# A minibinder for a MarR family transcriptional regulator from Alcaligenaceae

Target sequence: MQHDLETRAATIDHSELRLWLRLLTCTSLIENRIRNYLRVQFDCTLPRFDLMAQLAKEPQGMRMGDLSARLMVSNGNVTTIANQLEKEGLILRKVSSEDRRSTFLRLSAKGRRQFDQMASAHEAWLQDMLKGMPKGNQKQLYALLADLKQAALASQE

Starting binder: HDEDGDETEEDREGRKAERHLDIQQGLGKAQQMHFILEILLPDEPEQMAELAEIQPRMDAIAANLDATPENYDAAQQAVLDVVQALEEIDAQ

Folding the sequences together gives this model.
């Protein structure tokens, strides 16, 4: 009884914070290499790629507010990226006649083709970055990350 | 009147804002790593001194963004270098 209380006090080591740092570090290392490859090979920023990726998932289009929430990027930044993509002919913009505050964005045919090229390269970069990790370990990590996702979702309450 | 291939001032500001956001997102993760390392590392002078030297490097990246592609390229490389330095401190 008394030993357990003393043992708990003696073993406080920030294990959750260390786990979070490990996840954050891995994400940062991978993301910055992707960011660099997008810049060098496609003259594309990561936020622009991510915006196009969300639109590729929704062929019927997405509201700009939904894009902002999914990307965790301000409405102003989404507008800036969307304006540039529209001028390049990569997206189409529609304003709802029923709700003038609703603007829908979708990829144009040209935008889809350019995104598909970047998405193929992106997958190849990830394959190369992870090939030094045995496939069995990748599967174990994937399962553990699924547990983490479930725990994070349950704690939103 | 803009005679550099009909690119408008709005277009240049938009591309600049995209680059700025991109750098800010990468730098934001480095700032989080730095904060966490300050909590995890003990009061060891060498590691804390190394960590303290990284903050001005991150500040300089944020302060020196401008419209040219060369400054953007340098900022991206600087973010990569900072993340690697933080990882190396963590690995000690």
């Amino acid at each position: 009884m008394q030993h357990d209380l003393e043992t708990r006090a003696a073993t406080i080591d920030h294990s959750e914070l260390r786990l979070w740092l490990r996840l954050l570090t891995c994400t940062s290392l991978i993301e910055n290499r992707i960011r660099n490859y997008l810049r060098v090979q496609f003259d594309c920023t990561l936020p622009r790629f991510d915006l196009m990726a969300q639109l590729a998932k929704e062929p019927q289009g997405m509201r700009m507010g939904d894009l902002s929430a999914r990307l965790m990027v301000s409405n102003g930044n989404v507008t800036t990226i969307a304006n540039q993509l529209e001028k390049e002919g990569l997206i189409l913009r529609k304003v709802s006649s029923e709700d003038r505050r609703s603007t829908f964005l979708r990829l144009s045919a040209k935008g889809r083709r350019q995104f598909d090229q970047m998405a193929s390269a992106h997958e190849a970069w990830l394959q190369d970055m992870l090939k030094g990790m045995p496939k069995g370990n990748q599967k174990q990590l994937y399962a553990l990350l699924a547990d983490l996702k479930q725990a994070a979702l349950a704690s939103q309450e | 009147h803009d005679e550099d291939g009909d690119e408008t001032e709005e277009d240049r500001e938009g591309r600049k804002a995209e680059r700025h956001l991109d750098i800010q997102q990468g730098l934001g993760k480095a700032q989080q790593m730095h904060f966490i390392l300050e909590i995890l590392l003990p009061d060891e002078p060498e590691q804390m001194a190394e960590l303290a030297e990284i903050q001005p490097r991150m500040d300089a990246i944020a302060a020196n963004l401008d419209a040219t592609p060369e400054n953007y390229d340098a900022a991206q490389q600087a973010v990569l270098d900072v993340v690697q330095a933080l990882e190396e401190i963590d690995a000690q």

All structures and binding effects described here were predicted by computation, not measured.

## Hydrophobic and charged contacts of helix 1

Following K29F, Q32Y and Y72H, the predicted complex was far less stable than that of the starting design. Binder K29 had formed a salt bridge with target E31 and lain against L24, T27 and S28. Binder Q32 had grazed target W20 and L24, and binder Y72 had touched target R39. The mutant could not be placed reliably, so the lost charge pair was only one possible cause.

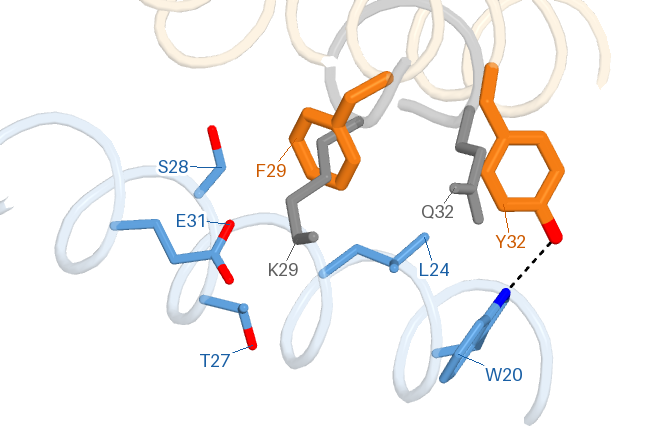
K29F and Q32Y beside target W20, L24, T27, S28 and E31, with old side chains gray, new ones orange and target residues blue. In every panel, a dashed line is a polar contact in that particular model; only those that persist from model to model count as bonds in the text.

When D11E, E18R and L40Q were introduced into the starting design, predicted binding weakened sharply. Binder D11 and E18 had paired with target K87 and R48, respectively, while binder L40 had covered target H14, L17, R18 and L21. No dependable binding arrangement emerged. Repulsion from target R48 and a loss of hydrophobic contact were both plausible, but could not be separated.

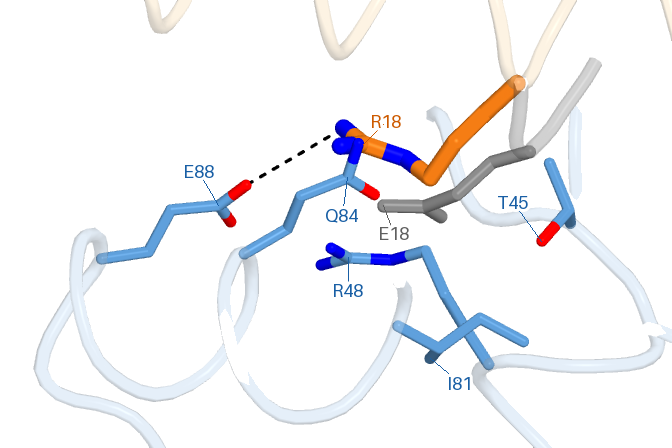
E18R with target T45, R48, I81, Q84 and E88.

When the starting binder underwent E3S, Q32E and A91D, the complex was predicted to form more readily, and this mutant became the working design. Binder E32 made a hydrogen bond to target W20 and rested against L24, both of which glutamine had only brushed. Binder positions 3 and 91 had no lasting contacts before or after. A carboxylate accepting the indole NH was an appealing explanation, although Q32E was never tested alone.

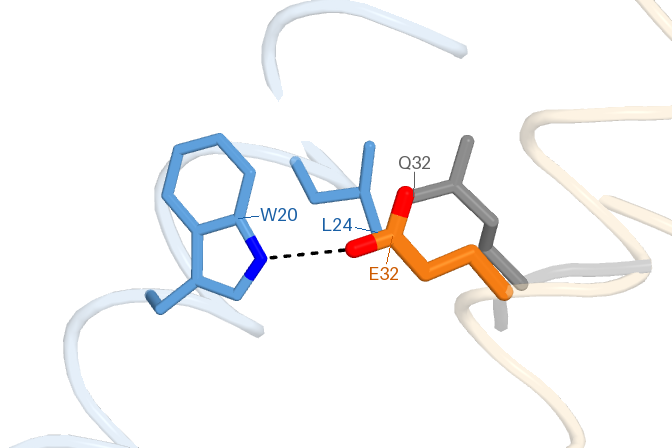
Q32E with target W20 and L24.

## The middle of helix 1

The working design was changed by D22P, and severe impairment of predicted binding followed. Binder D22 had made a salt bridge and a backbone hydrogen bond to target R35, bonded to the backbone of L46, and touched T45 and P47. Proline kept only packing against target R35 and P47. It lacks both a charge and a backbone NH, so it may have strained the helix as well as removing polar bonds.

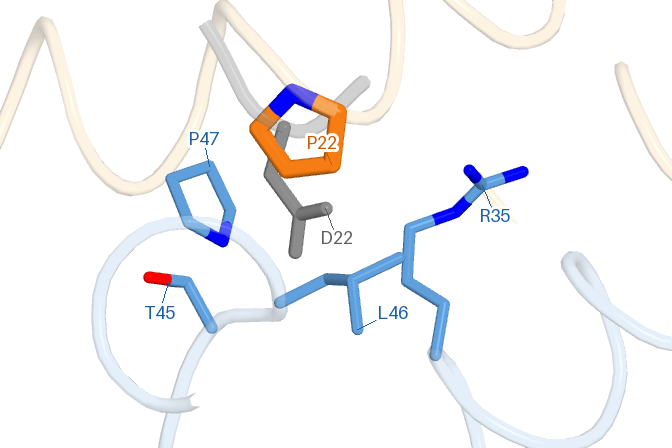
D22P with target R35, T45, L46 and P47.

Following G26A, the modelled complex was more stable, and the edit joined the working design. Glycine had skimmed target R35, and alanine lay only lightly against N32 and R35. Elsewhere, binder R15 gained a hydrogen bond to the backbone of target D43, while binder D22 lost its backbone bond to target R35. These contacts did not clearly explain the gain; alanine's stronger preference for a helix may have contributed.

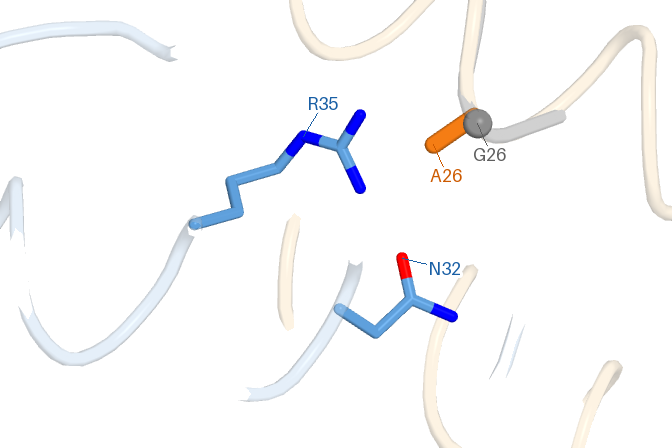
G26A with target N32 and R35.

## Helix 3 and the ends of helix 1

When D11E, L80D and D90E were introduced, predicted binding stayed about the same, and the edits were not kept. Binder position 11 traded its salt bridge with target K87 for simple packing. Binder D80 added a hydrogen bond to target N32, and binder E90 reached target L21 and paired with R22. The edits could have offset one another, or each could have mattered little.

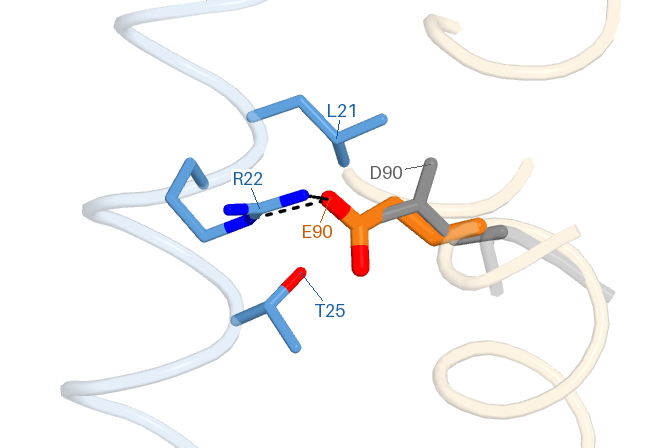
D90E with target L21, R22 and T25.

When the working design underwent L40K, the complex was expected to form less readily. Leucine had nestled against target H14, L17 and R18, whereas lysine touched only R18. The site appeared to prefer a branched hydrophobic side chain to a flexible one that brought positive charge near an arginine. That reading also fitted the earlier mutant containing L40Q.

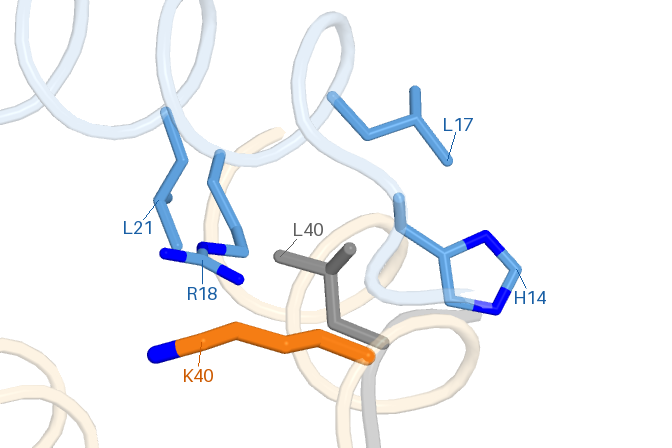
L40K with target H14, L17, R18 and L21.

The binder was changed by D11E alone, with no net effect on predicted binding, and D11 was retained. The longer acid lay against target K87 but no longer formed the salt bridge. That bridge therefore seemed dispensable, perhaps because binder E10 also paired with the same lysine.

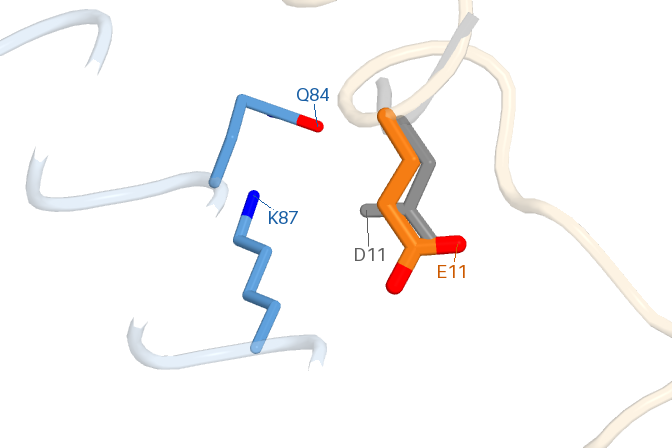
D11E with target Q84 and K87.

## Around target T45

Following E18D, R19W and D43L, the computed complex was far less stable. Binder E18 had paired with target R48 and touched I81 and Q84; the shorter aspartate met only T45. Binder W19 replaced an arginine close to target R39 and spread across R39, D43, C44 and T45, while the binder's own position 43 made no persistent contact. Binder R15 also lost its links to target E88 and the D43 backbone. The polar losses probably outweighed the added packing, though no single edit could be blamed.

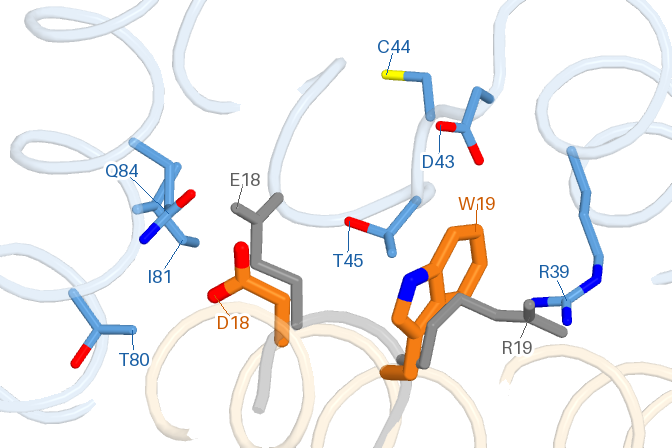
E18D and R19W with target R39, D43, C44, T45, I81 and Q84.

When D22E was introduced into the working design, predicted binding weakened. Glutamate preserved the salt bridge with target R35, the hydrogen bond to the L46 backbone and the packing against T45 and P47. Nearby, binder E18 left target Q84 and gained a hydrogen bond to T45. The contacts offered no clear explanation, although the extra methylene may have fitted poorly in a site suited to aspartate.

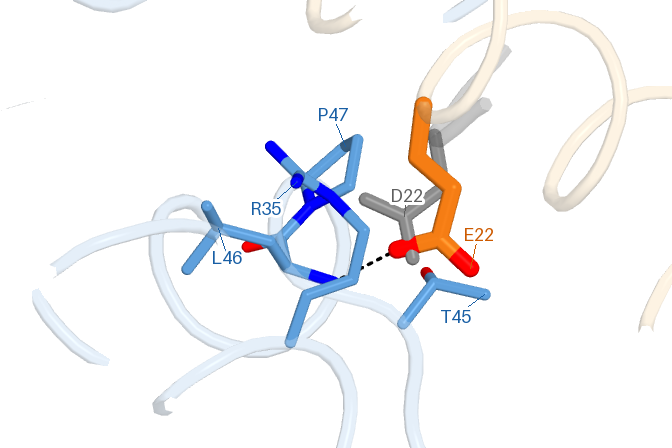
D22E with target R35, T45, L46 and P47.

When the binder underwent R15N, D22E and Q76Y, the complex was predicted to form far less readily. Binder R15 had bridged to target D43 and E88 and bonded to the D43 backbone, whereas asparagine merely grazed Q84. Binder E22 lacked the salt bridge to target R35 this time. Binder Y76 kept glutamine's contact with target R35 and added a hydrogen bond to the N32 backbone. The drop exceeded that of D22E alone, plausibly because of the lost charge pairs.

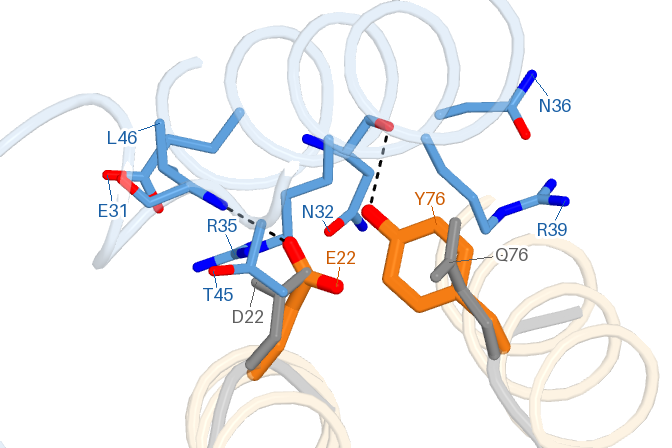
D22E and Q76Y with target E31, N32, R35, N36, R39, T45 and L46.

## The face of helix 3

The working design was changed by D90E alone, and no net change in predicted binding followed, so D90 stayed. Aspartate had scarcely reached target L21 and R22, while glutamate leaned on the leucine and formed a salt bridge with the arginine. Such a pair may only just repay the cost of shedding water and ordering two flexible side chains.

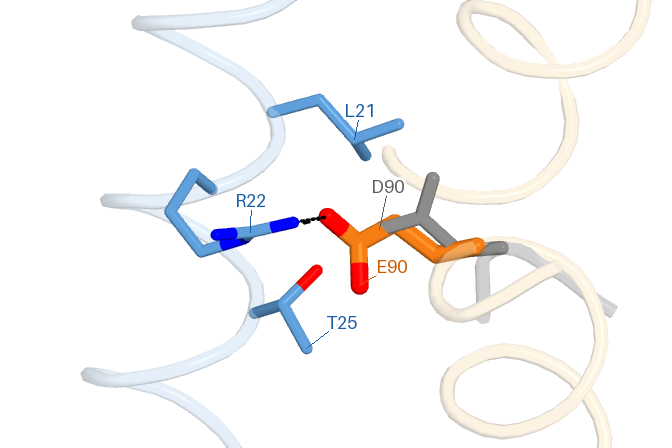
D90E with target L21, R22 and T25.

Following L80D, the modelled complex was about equally stable, and the edit was set aside. Both side chains touched target N32, and aspartate added a hydrogen bond to it, perhaps making up for the lost hydrophobic surface. D11E, D90E and L80D had now each made little difference alone, which argued against large opposing effects in their combined mutant.

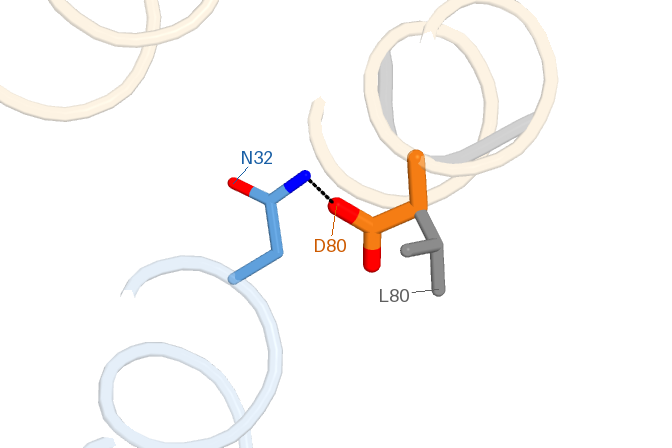
L80D with target N32.

## Helix 1 and the loop after it

When E18P, D22L and L37M were introduced, predicted binding weakened greatly. Binder E18 and D22 had paired with target R48 and R35, respectively, and binder L37 had rested on target L21. The mutant's position on the target was too uncertain to assign new contacts. Removing both acids and putting proline into the helix were likely causes, but the individual effects remained unknown.

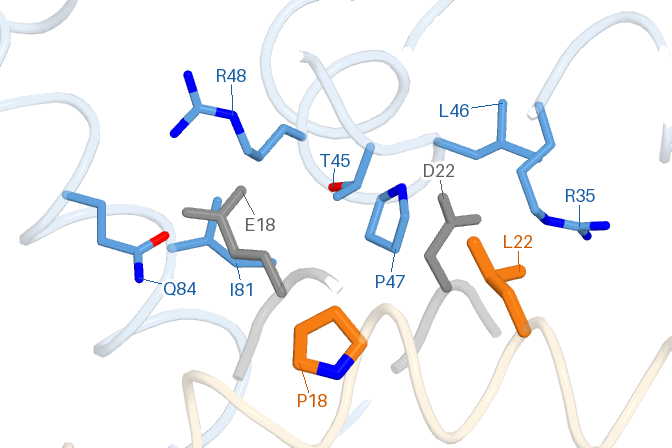
D22L and E18P with target R35, T45, L46, P47, R48, I81 and Q84.

When the binder underwent L41A, the complex was expected to form about as readily, and the working design was left unchanged. Neither side chain at this loop position held a contact with the target, which probably accounted for the tolerance. A salt bridge appeared between binder D90 and target R22 without evident benefit.

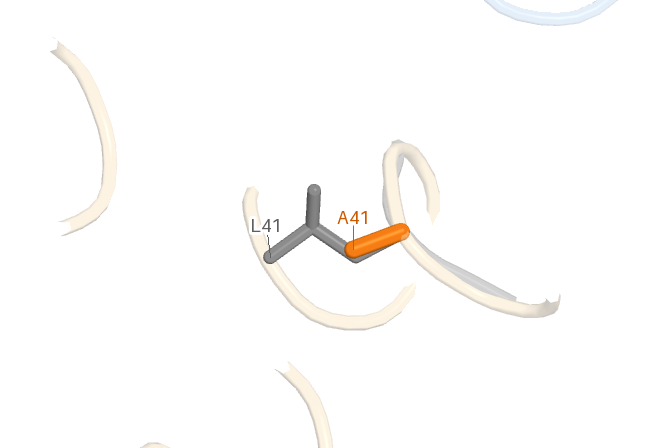
L41A, with no target residue close enough to be drawn.

## The whole interface

The best design carried E3S, G26A, Q32E and A91D, and was predicted to bind better than the starting design, with a confidently modelled interface.

Final binder: HDSDGDETEEDREGRKAERHLDIQQALGKAQEMHFILEILLPDEPEQMAELAEIQPRMDAIAANLDATPENYDAAQQAVLDVVQALEEIDDQ

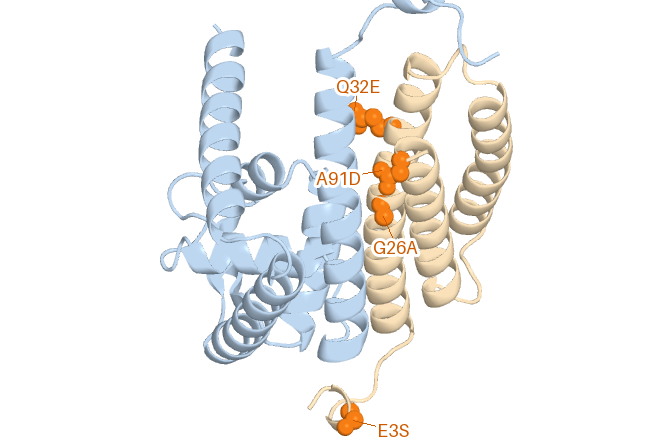
The final complex, with the target pale blue, the binder pale orange and side chains that differ from the start as orange spheres.

The predictions favored an interface carried mainly by binder helix 1. Its polar stretch worked best with aspartate at 22, facing target R35 and the L46 backbone; even glutamate did worse there. Glutamate at 18 for target R48, arginine at 15 for target D43 and E88, and lysine at 29 for target E31 also appeared worth keeping, though only combined edits tested them.

Further along the helix, the predictions preferred alanine to glycine at 26, and leucine to lysine at 40. Glutamate at 32, bonded to target W20, belonged to a favorable group of edits. Binder M33, I36, L37 and I39 covered the hydrophobic strip of target L17, L21 and L24, but were not tested individually. Binder positions 11, 41, 80 and 90 tolerated the substitutions tried without gaining from them. The predictions argued against proline in helix 1, positive charge at 40, and giving up the charge pairs at 15, 18 and 22, even in return for new aromatic contacts.